# Designing a minibinder against a DUF5678 protein

The starting design is a 64-residue minibinder with three strands and two helices, and it has no reliably modelled position on its target, a DUF5678 domain-containing protein from a Thermoprotei archaeon. All structures and binding effects here are computed predictions, not laboratory results.

Target: MHGEVERKTFMLSYTFLPVKKNIVVKGVDEEIYRKVKAKASLLGIRVSDAVNMALKAWVEDFFDEQEENRRVARAFIEKNKHLKGKYLVVAKGKVMGVYDTLDEAIIVLRKLWNEGVRKAILTEIGEEKEVLEWGGGSFELISD

Starting design: ERELASVSVEFYEGEGGDNVIIFYWRGDEPFFVIMSIDEMRELLRRDDVDPDFRFALEVARRLQ

This is the structural model for those sequences.
């Protein structure tokens, strides 16, 4: 397990406080939730513990798929630097296309979304540009 | 302009209204950020947001 990745995933302005919240999630599949409760009972853990384990596993799986998509994107960009300024969409470990405008790439993301493909990457093709830091972004702007 | 300013965005109805989940990379570091739509709009108004995060916010806004 990469502890560095866990810390980078959820950054809060109150970094010294472990945060557990009561939340309401609508539309949970009853049959699946029943199985979660049964497994928690068999393992002698709280349902909340089982849910947290499932949420962690799901998030970690998301990272793995997105890392593969990112690897594909990087390889494509490295071999296609002449496409600088265009937008690349990668999903399912494949290049979906290269587009002239951000709006065109967004349309593709929406189409993938409607087809059930939620794990996609959109990136602008370009070279890293060194600029002097003068007040740009910061990681402390992390949401709840 | 920014190389590998990559993003994945999801929207959902949560406590207190509509929310967005943004996954992006800052260099090689992955970030997973959850915020309200109102917070997203406020962040887009600022001029001190990290460029990779700003790109992610802009993609999220256009997907909305």
């Amino acid at each position: 397990m990469h502890g560095e990745v866990e810390r980078k995933t959820f950054m809060l302005s109150y970094t010294f406080l472990p945060v557990k919240k009561n939340i309401v999630v609508k539309g949970v599949d009853e049959e699946i939730y029943r199985k979660v409760k049964a497994k928690a009972s068999l393992l002698g853990i709280r349902v909340s513990d089982a849910v947290n384990m499932a949420l962690k596993a799901w998030v970690e799986d998301f990272f793995d798929e997105q890392e593969e998509n990112r690897r594909v994107a990087r390889a494509f960009i490295e071999k296609n630097k002449h496409l600088k300024g265009k937008y690349l969409v990668v999903a399912k470990g494949k290049v979906m296309g290269v587009y002239d405008t951000l709006d065109e790439a967004i349309i593709v993301l929406r189409k993938l979304w409607n087809e059930g493909v939620r794990k996609a990457i959109l990136t602008e093709i370009g070279e890293e540009k060194e600029v002097l830091e003068w007040g740009g972004g910061s990681f402390e702007l992390i949401s709840d | 302009e920014r190389e590998l300013a990559s993003v994945s965005v999801e929207f959902y109805e949560g406590e207190g209204g509509d929310n967005v989940i943004i996954f992006y990379w800052r260099g090689d570091e992955p970030f997973f950020v959850i915020m309200s739509i109102d917070e997203m709009r406020e962040l887009l108004r600022r001029d001190d947001v990290d460029p990779d995060f700003r790109f992610a916010l802009e993609v999220a806004r256009r997907l909305q």

Each step edits the binder and is compared with the parent, the best design so far. Edits carry forward only when their variant becomes the parent.

## The sheet and its loops

What happens with R26Y in strand 2 and P30I in strand 3, where neither original residue has dependable contacts?

Predicted binding is weaker. The variant also lacks a settled pose, so contacts offer no explanation.

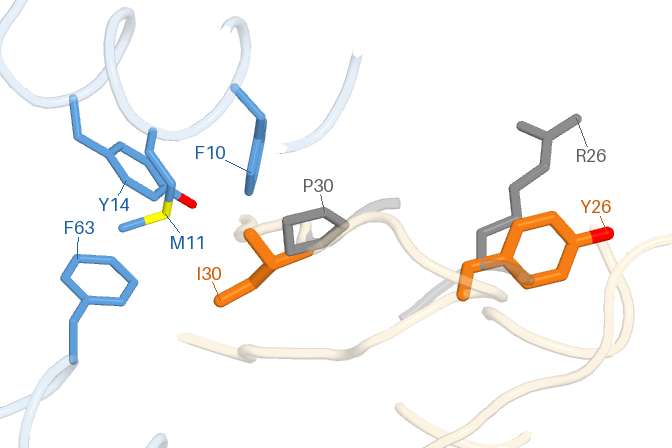
R26Y and P30I with target F10, M11, Y14 and F63; in close-ups, old side chains are gray, new ones orange and target residues blue. Only one of the repeated predictions is pictured each time, with dashes for its possible hydrogen bonds; the text follows the consensus of the predictions, so the two can differ.

How do L4N in the N-terminal loop and S6Y in strand 1 fare, again with no established contacts to replace?

The modelled interface improves, and this variant becomes the parent. Binder N4 hydrogen-bonds to the target's G126 backbone and to E128. Binder Y6 lies against target R70, A73, I77, I121 and T123 and also bonds to E128. The ring probably anchors the binder between the target's helix and strand, though the two edits share the credit.

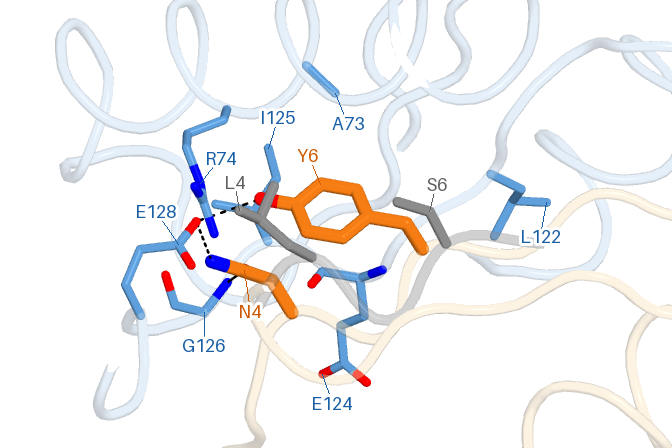
L4N and S6Y with target A73, R74, G126 and E128.

Binder E1, at the N-terminus, grazes target K84 and E124, while D28, in a loop, forms salt bridges with target R70 and R74. What do E1L and D28N do?

Expected affinity is about the same. L1 rests on target E127, and N28 hydrogen-bonds to target R70. The salt bridges may be dispensable, or new contacts may offset their loss.

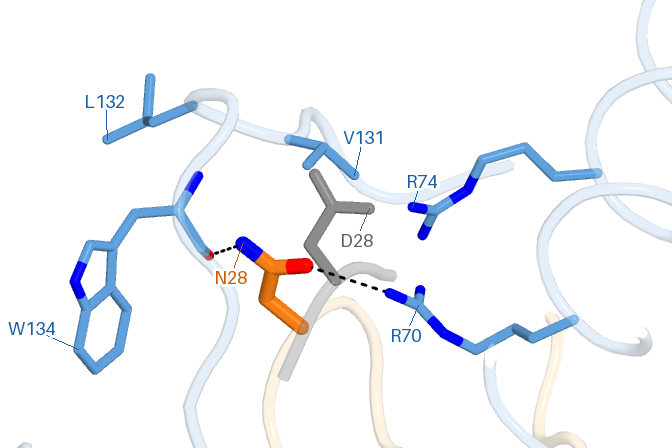
D28N with target R70, R74 and V131.

What about E1H with W25Q? Binder E1 is only lightly engaged, and W25, in strand 2, covers target Q66, E67, R70 and I121 and hydrogen-bonds to E67.

The calculation strongly disfavors the pair, and no reliable pose remains. Glutamine cannot match the indole's broad surface, which is the likelier cause, although E1H may contribute.

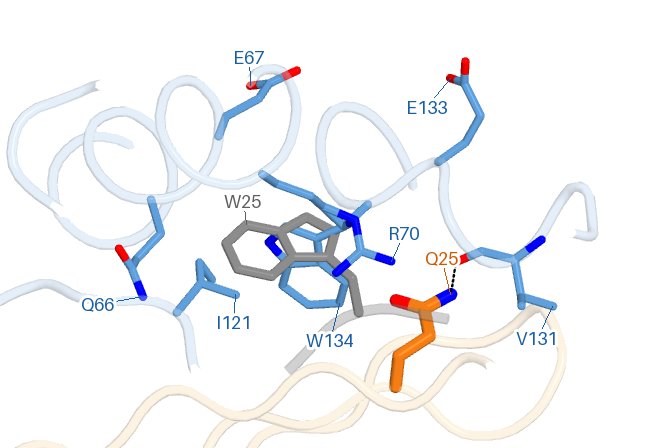
W25Q with target Q66, E67, R70 and I121.

## The ring-bearing positions

Binder Y6 spans the target's helix at R70 and its strand at I121 and T123. How does Y6T fare?

Predicted binding is much weaker, and the placement becomes uncertain. Threonine suits a strand but is probably too short to bridge these surfaces.

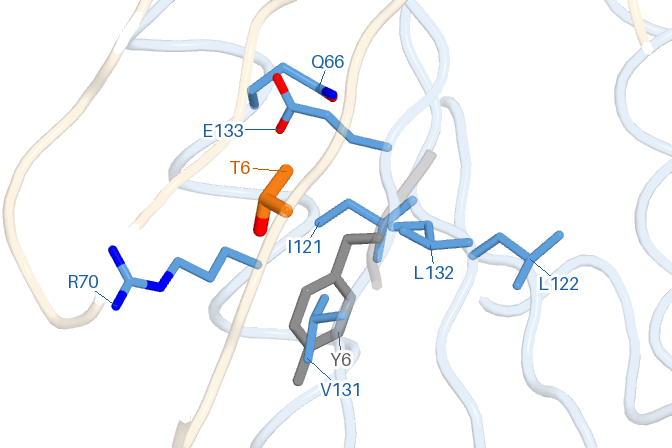
Y6T with target Q66, R70 and I121.

What if that same tyrosine is edited by Y6L, together with F32L in strand 3, where the phenylalanine meets target F62, F63 and F139?

The modelled interface is roughly as good as before. L6 still reaches target R70, I121 and T123, while L32 only brushes the phenylalanines at target F62 and F63. Leucine apparently has enough reach at position 6, at least in this pairing.

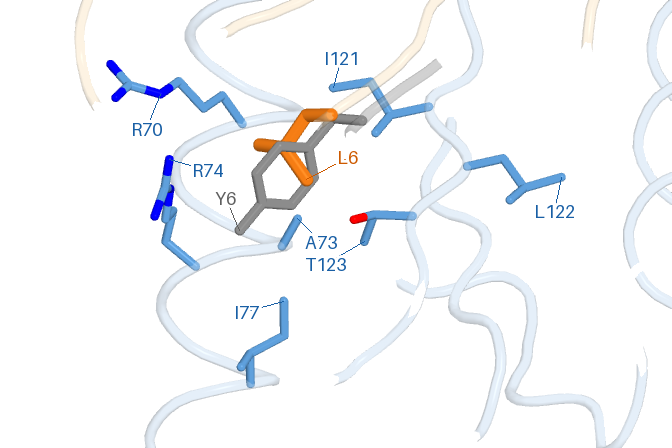
Y6L with target R70, A73, I121 and T123.

Binder F23, in strand 2, sits against target F63 and Q66, and P30 against target W134. What follows from F23L and P30Q?

The calculation shows no real preference. The binder shifts, with L23 contacting target F62, F63 and Q66, and Q30 meeting target F63. Position 23 may need nonpolar bulk more than it needs a ring.

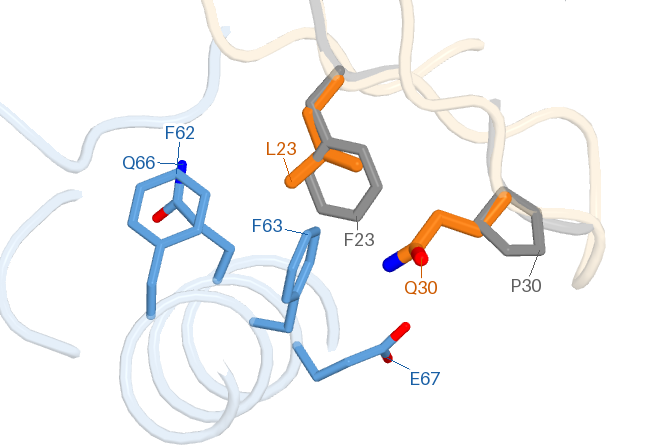
F23L and P30Q with target F62, F63, Q66 and E67.

## The first strand and the second helix

How do N4R and A5I fare? Binder N4 bonds to target G126 and E128, and A5, in strand 1, bonds through its backbone to target T123.

The pair is expected to reduce affinity, and the pose is no longer dependable. Arginine may be too long to replace asparagine's close hydrogen bonds, but this step alone cannot separate the edits.

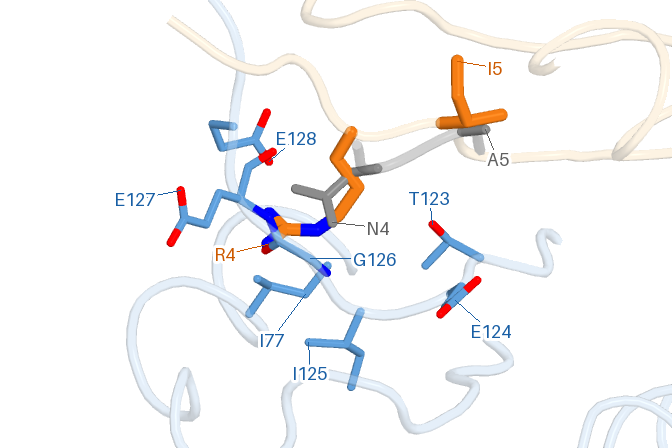
N4R and A5I with target T123, G126 and E128.

Binder E10, in strand 1, touches target F62 and R118. Binder R62, in helix 2, lies on target L102 and I106 and forms a salt bridge with D103. What do E10R and R62Q do?

They are predicted to destabilize the complex greatly, leaving no trustworthy pose. An arginine near target R118 and K119 could be repelled, and glutamine cannot form the salt bridge. Either could be responsible.

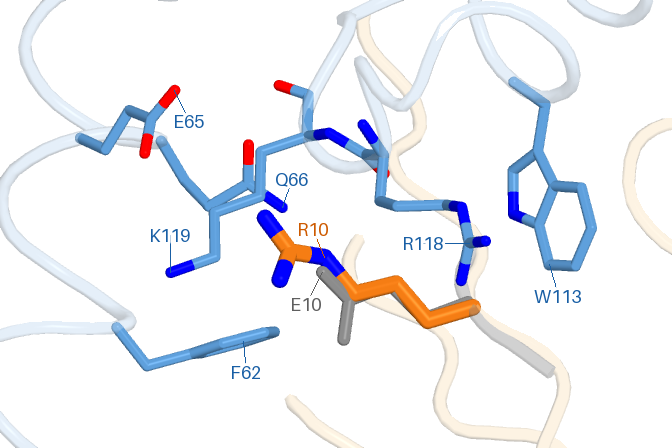
E10R with target F62, R118 and K119.

What does A5I do alone, at the position whose backbone bonds to target T123?

Predicted binding is much stronger, and this variant becomes the parent. The backbone bond persists as the binder shifts. Binder E10 gains a hydrogen bond to target Q66 and a salt bridge with K119, while the N-terminal loop loses some polar contacts.

Isoleucine adds no side-chain contact, so its β-branched shape may help by steadying the strand. The result also implicates N4R in the earlier pair.

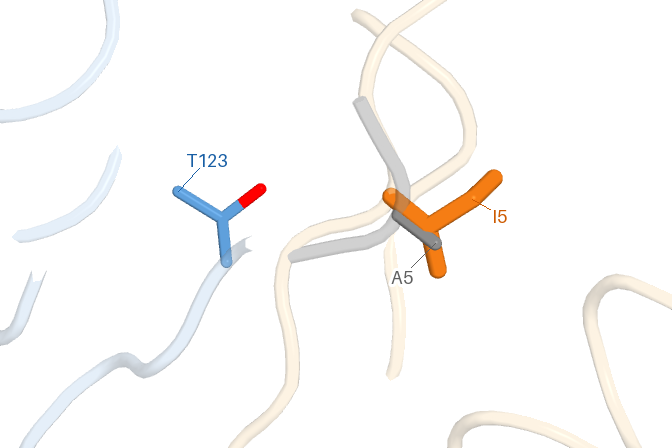
A5I with target T123.

What happens with I5Q and E10L, given that binder I5 bonds to target T123 and binder E10 to target Q66 and K119?

The modelled interface deteriorates sharply, and the binder has no clear placement. Glutamine favors strands less than isoleucine does, and leucine cannot make glutamate's polar bonds. Both losses are plausible causes.

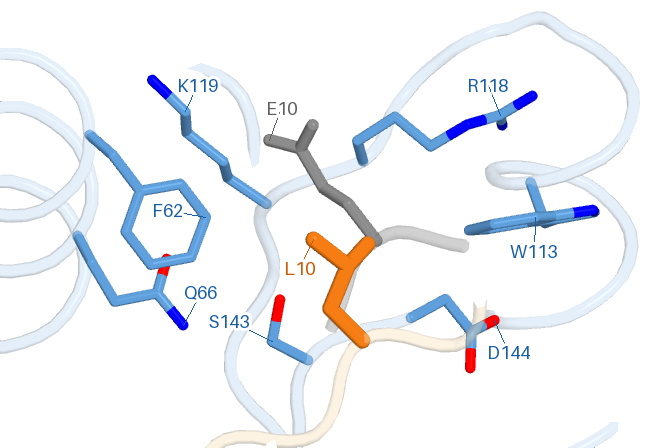
E10L with target Q66, R118 and K119.

Binder S8, in strand 1, hydrogen-bonds to the target's A120 backbone, and L63, in helix 2, rests on target L109 and R110. How do S8A and L63F fare?

This combination is disfavored by the calculation. The new phenylalanine reaches additional target residues, I106 and W113, and A8 touches target Q66. However, the serine's bond is gone, and the shifted binder loses the bond from its E10 to target Q66. The extra packing apparently fails to compensate.

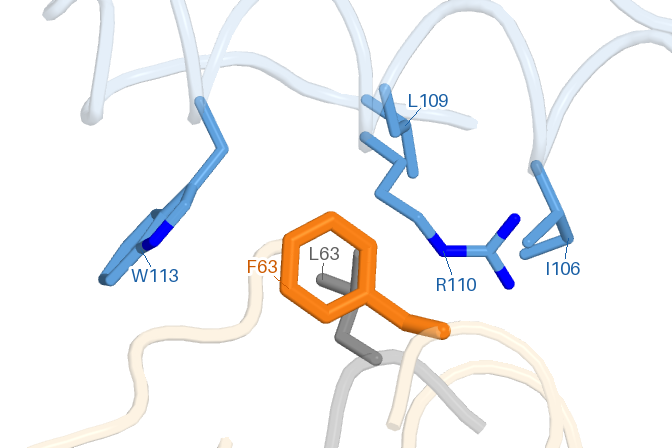
L63F with target I106, L109, R110 and W113.

What about Y6F with F53W? Binder Y6 now contacts target R70, A73, R74, I121 and T123, while F53, in helix 2, has no lasting target contact.

Affinity is expected to fall steeply. F6 keeps most of its neighbors but leaves target R70, and W53 stays unengaged. The pose moves, breaking the bonds from binder E10 and W25 to target Q66 and E67. The missing hydroxyl need not be the cause, since leucine was tolerated here in an earlier parent; W53 might instead disturb the binder's own packing.

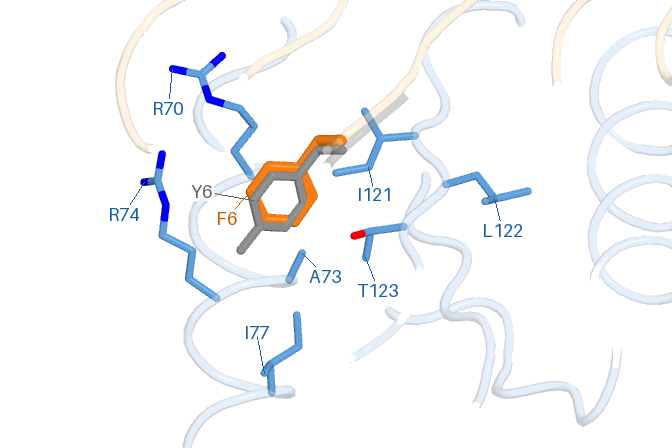
Y6F with target R70, A73, R74 and I121.

## The N-terminal loop and the binding face

Binder E1 lies near the like-charged target E128, and I5 bonds through its backbone to target T123. What do E1Q and I5V do?

Predicted binding hardly changes. Q1 skims target K129, and V5 keeps the backbone bond. Valine is also β-branched, which fits the idea that position 5 supports the strand.

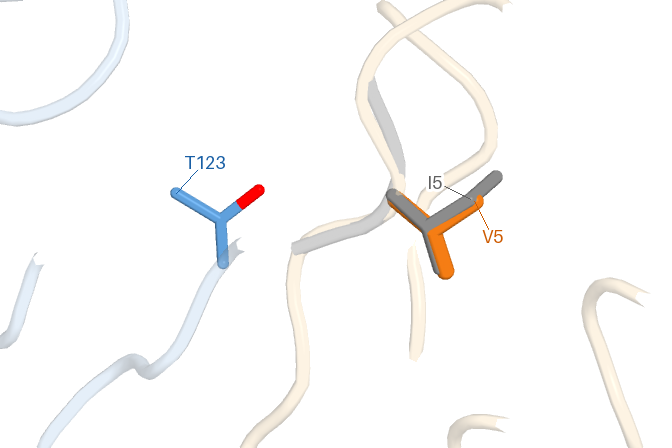
I5V with target T123.

How does N4L fare, where the binder's asparagine hydrogen-bonds to the target's G126 backbone?

The edit is predicted to destabilize the complex. L4 contacts target I77 and G126, but the binder shifts and its E10 loses the bond to target Q66. A short polar side chain seems to position this loop better than nonpolar packing does.

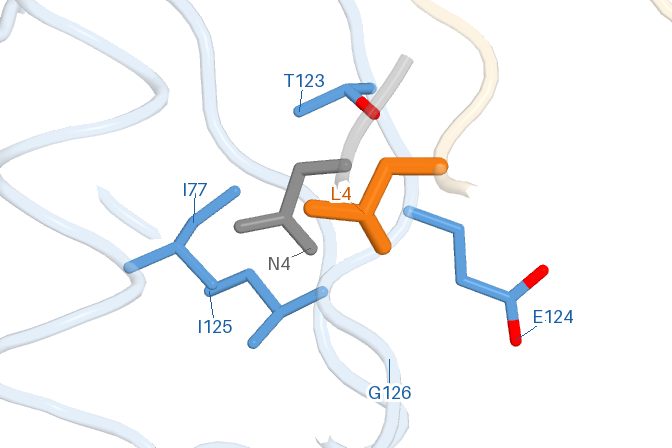
N4L with target I77, T123 and G126.

Binder R2, in the N-terminal loop, touches target K129, while W25 lies across target Q66, R70 and I121 and bonds to E67. What follows from R2N and W25E?

Predicted binding is far weaker, with no dependable pose. Glutamate gives up the ring and brings negative charge near target E67, a likely penalty, though R2N is not tested alone.

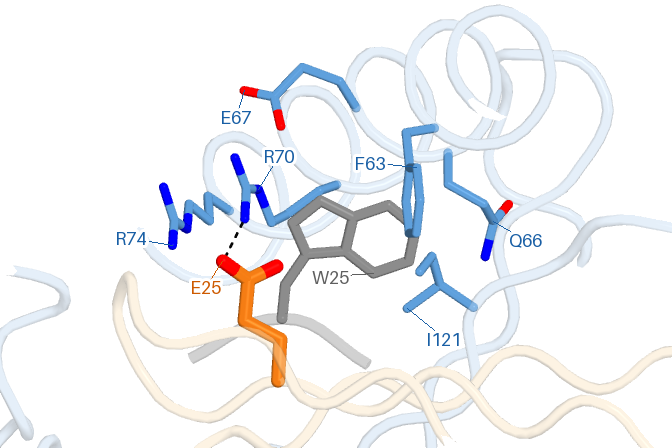
W25E with target Q66, E67, R70 and I121.

What do F32V and L63M do? Binder F32 contacts target F63, and binder L63 contacts target L109 and R110.

Together they are expected to enhance affinity, and the variant becomes the parent. In the adjusted pose, V32 meets both F62 and F63 of the target, and M63 adds target I106. A compact valine and a flexible methionine may seat the binder more snugly, but their separate effects are unknown.

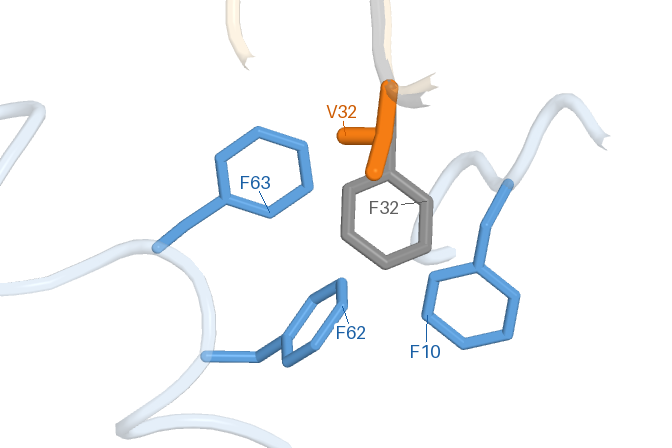
F32V with target F10, F62 and F63.

Binder W25 now covers target F63, Q66, E67, R70 and I121, still bonding to E67. How does W25H fare?

The modelled interface deteriorates severely. H25 touches only target R70, and the bond to E67 disappears. This single edit suggests that the full indole matters, consistent with the glutamine and glutamate variants.

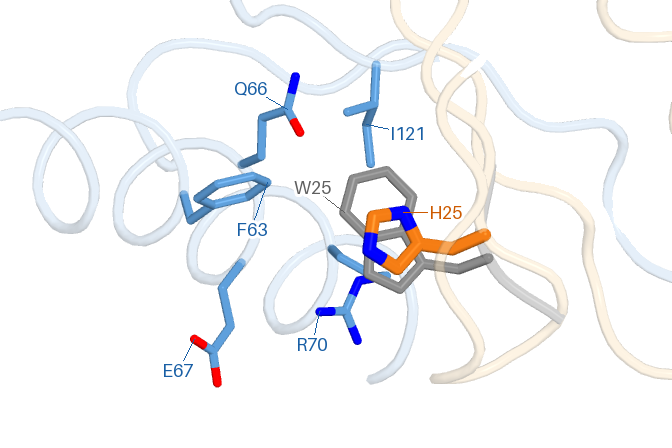
W25H with target F63, Q66, E67, R70 and I121.

## What the target wants from a binder

The best design carries L4N, A5I, S6Y, F32V and L63M. Its interface is confidently modelled, and its predicted binding is far stronger than the start's.

Final design: ERENIYVSVEFYEGEGGDNVIIFYWRGDEPFVVIMSIDEMRELLRRDDVDPDFRFALEVARRMQ

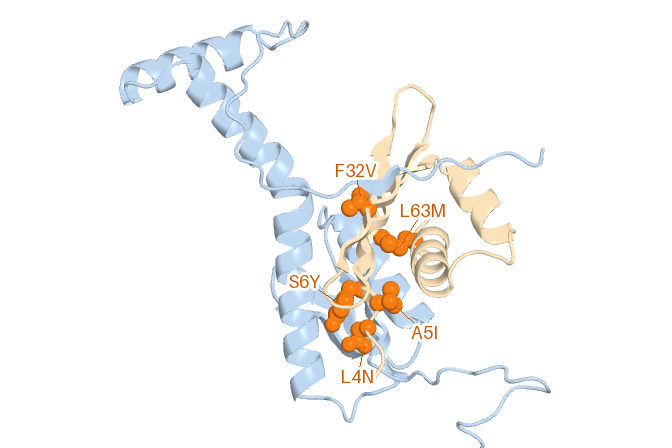
The final complex, with the target pale blue, the binder pale orange and side chains that differ from the start as orange spheres.

The predictions favor a binder strand running along target A120 to T123, secured by backbone bonds from binder I5 and V7 and a hydrogen bond from S8. They prefer asparagine at binder position 4, a β-branched nonpolar residue at 5, and a large side chain such as tyrosine at 6, reaching target R70, I121 and T123.

Tryptophan at binder position 25 appears central, with nonpolar residues at 21, 23 and 32 covering the target's F62 and F63 patch. In helix 2, binder F55, V59 and M63 provide nonpolar packing on the surface around target L102, I106 and L109. Binder E10 and R62, which pair with target Q66 and D103, seem worth keeping, although they were changed only in combinations.

The calculations argue against shrinking W25, putting threonine at position 6, replacing N4 with leucine or arginine, and trading well-placed hydrogen bonds for extra bulk.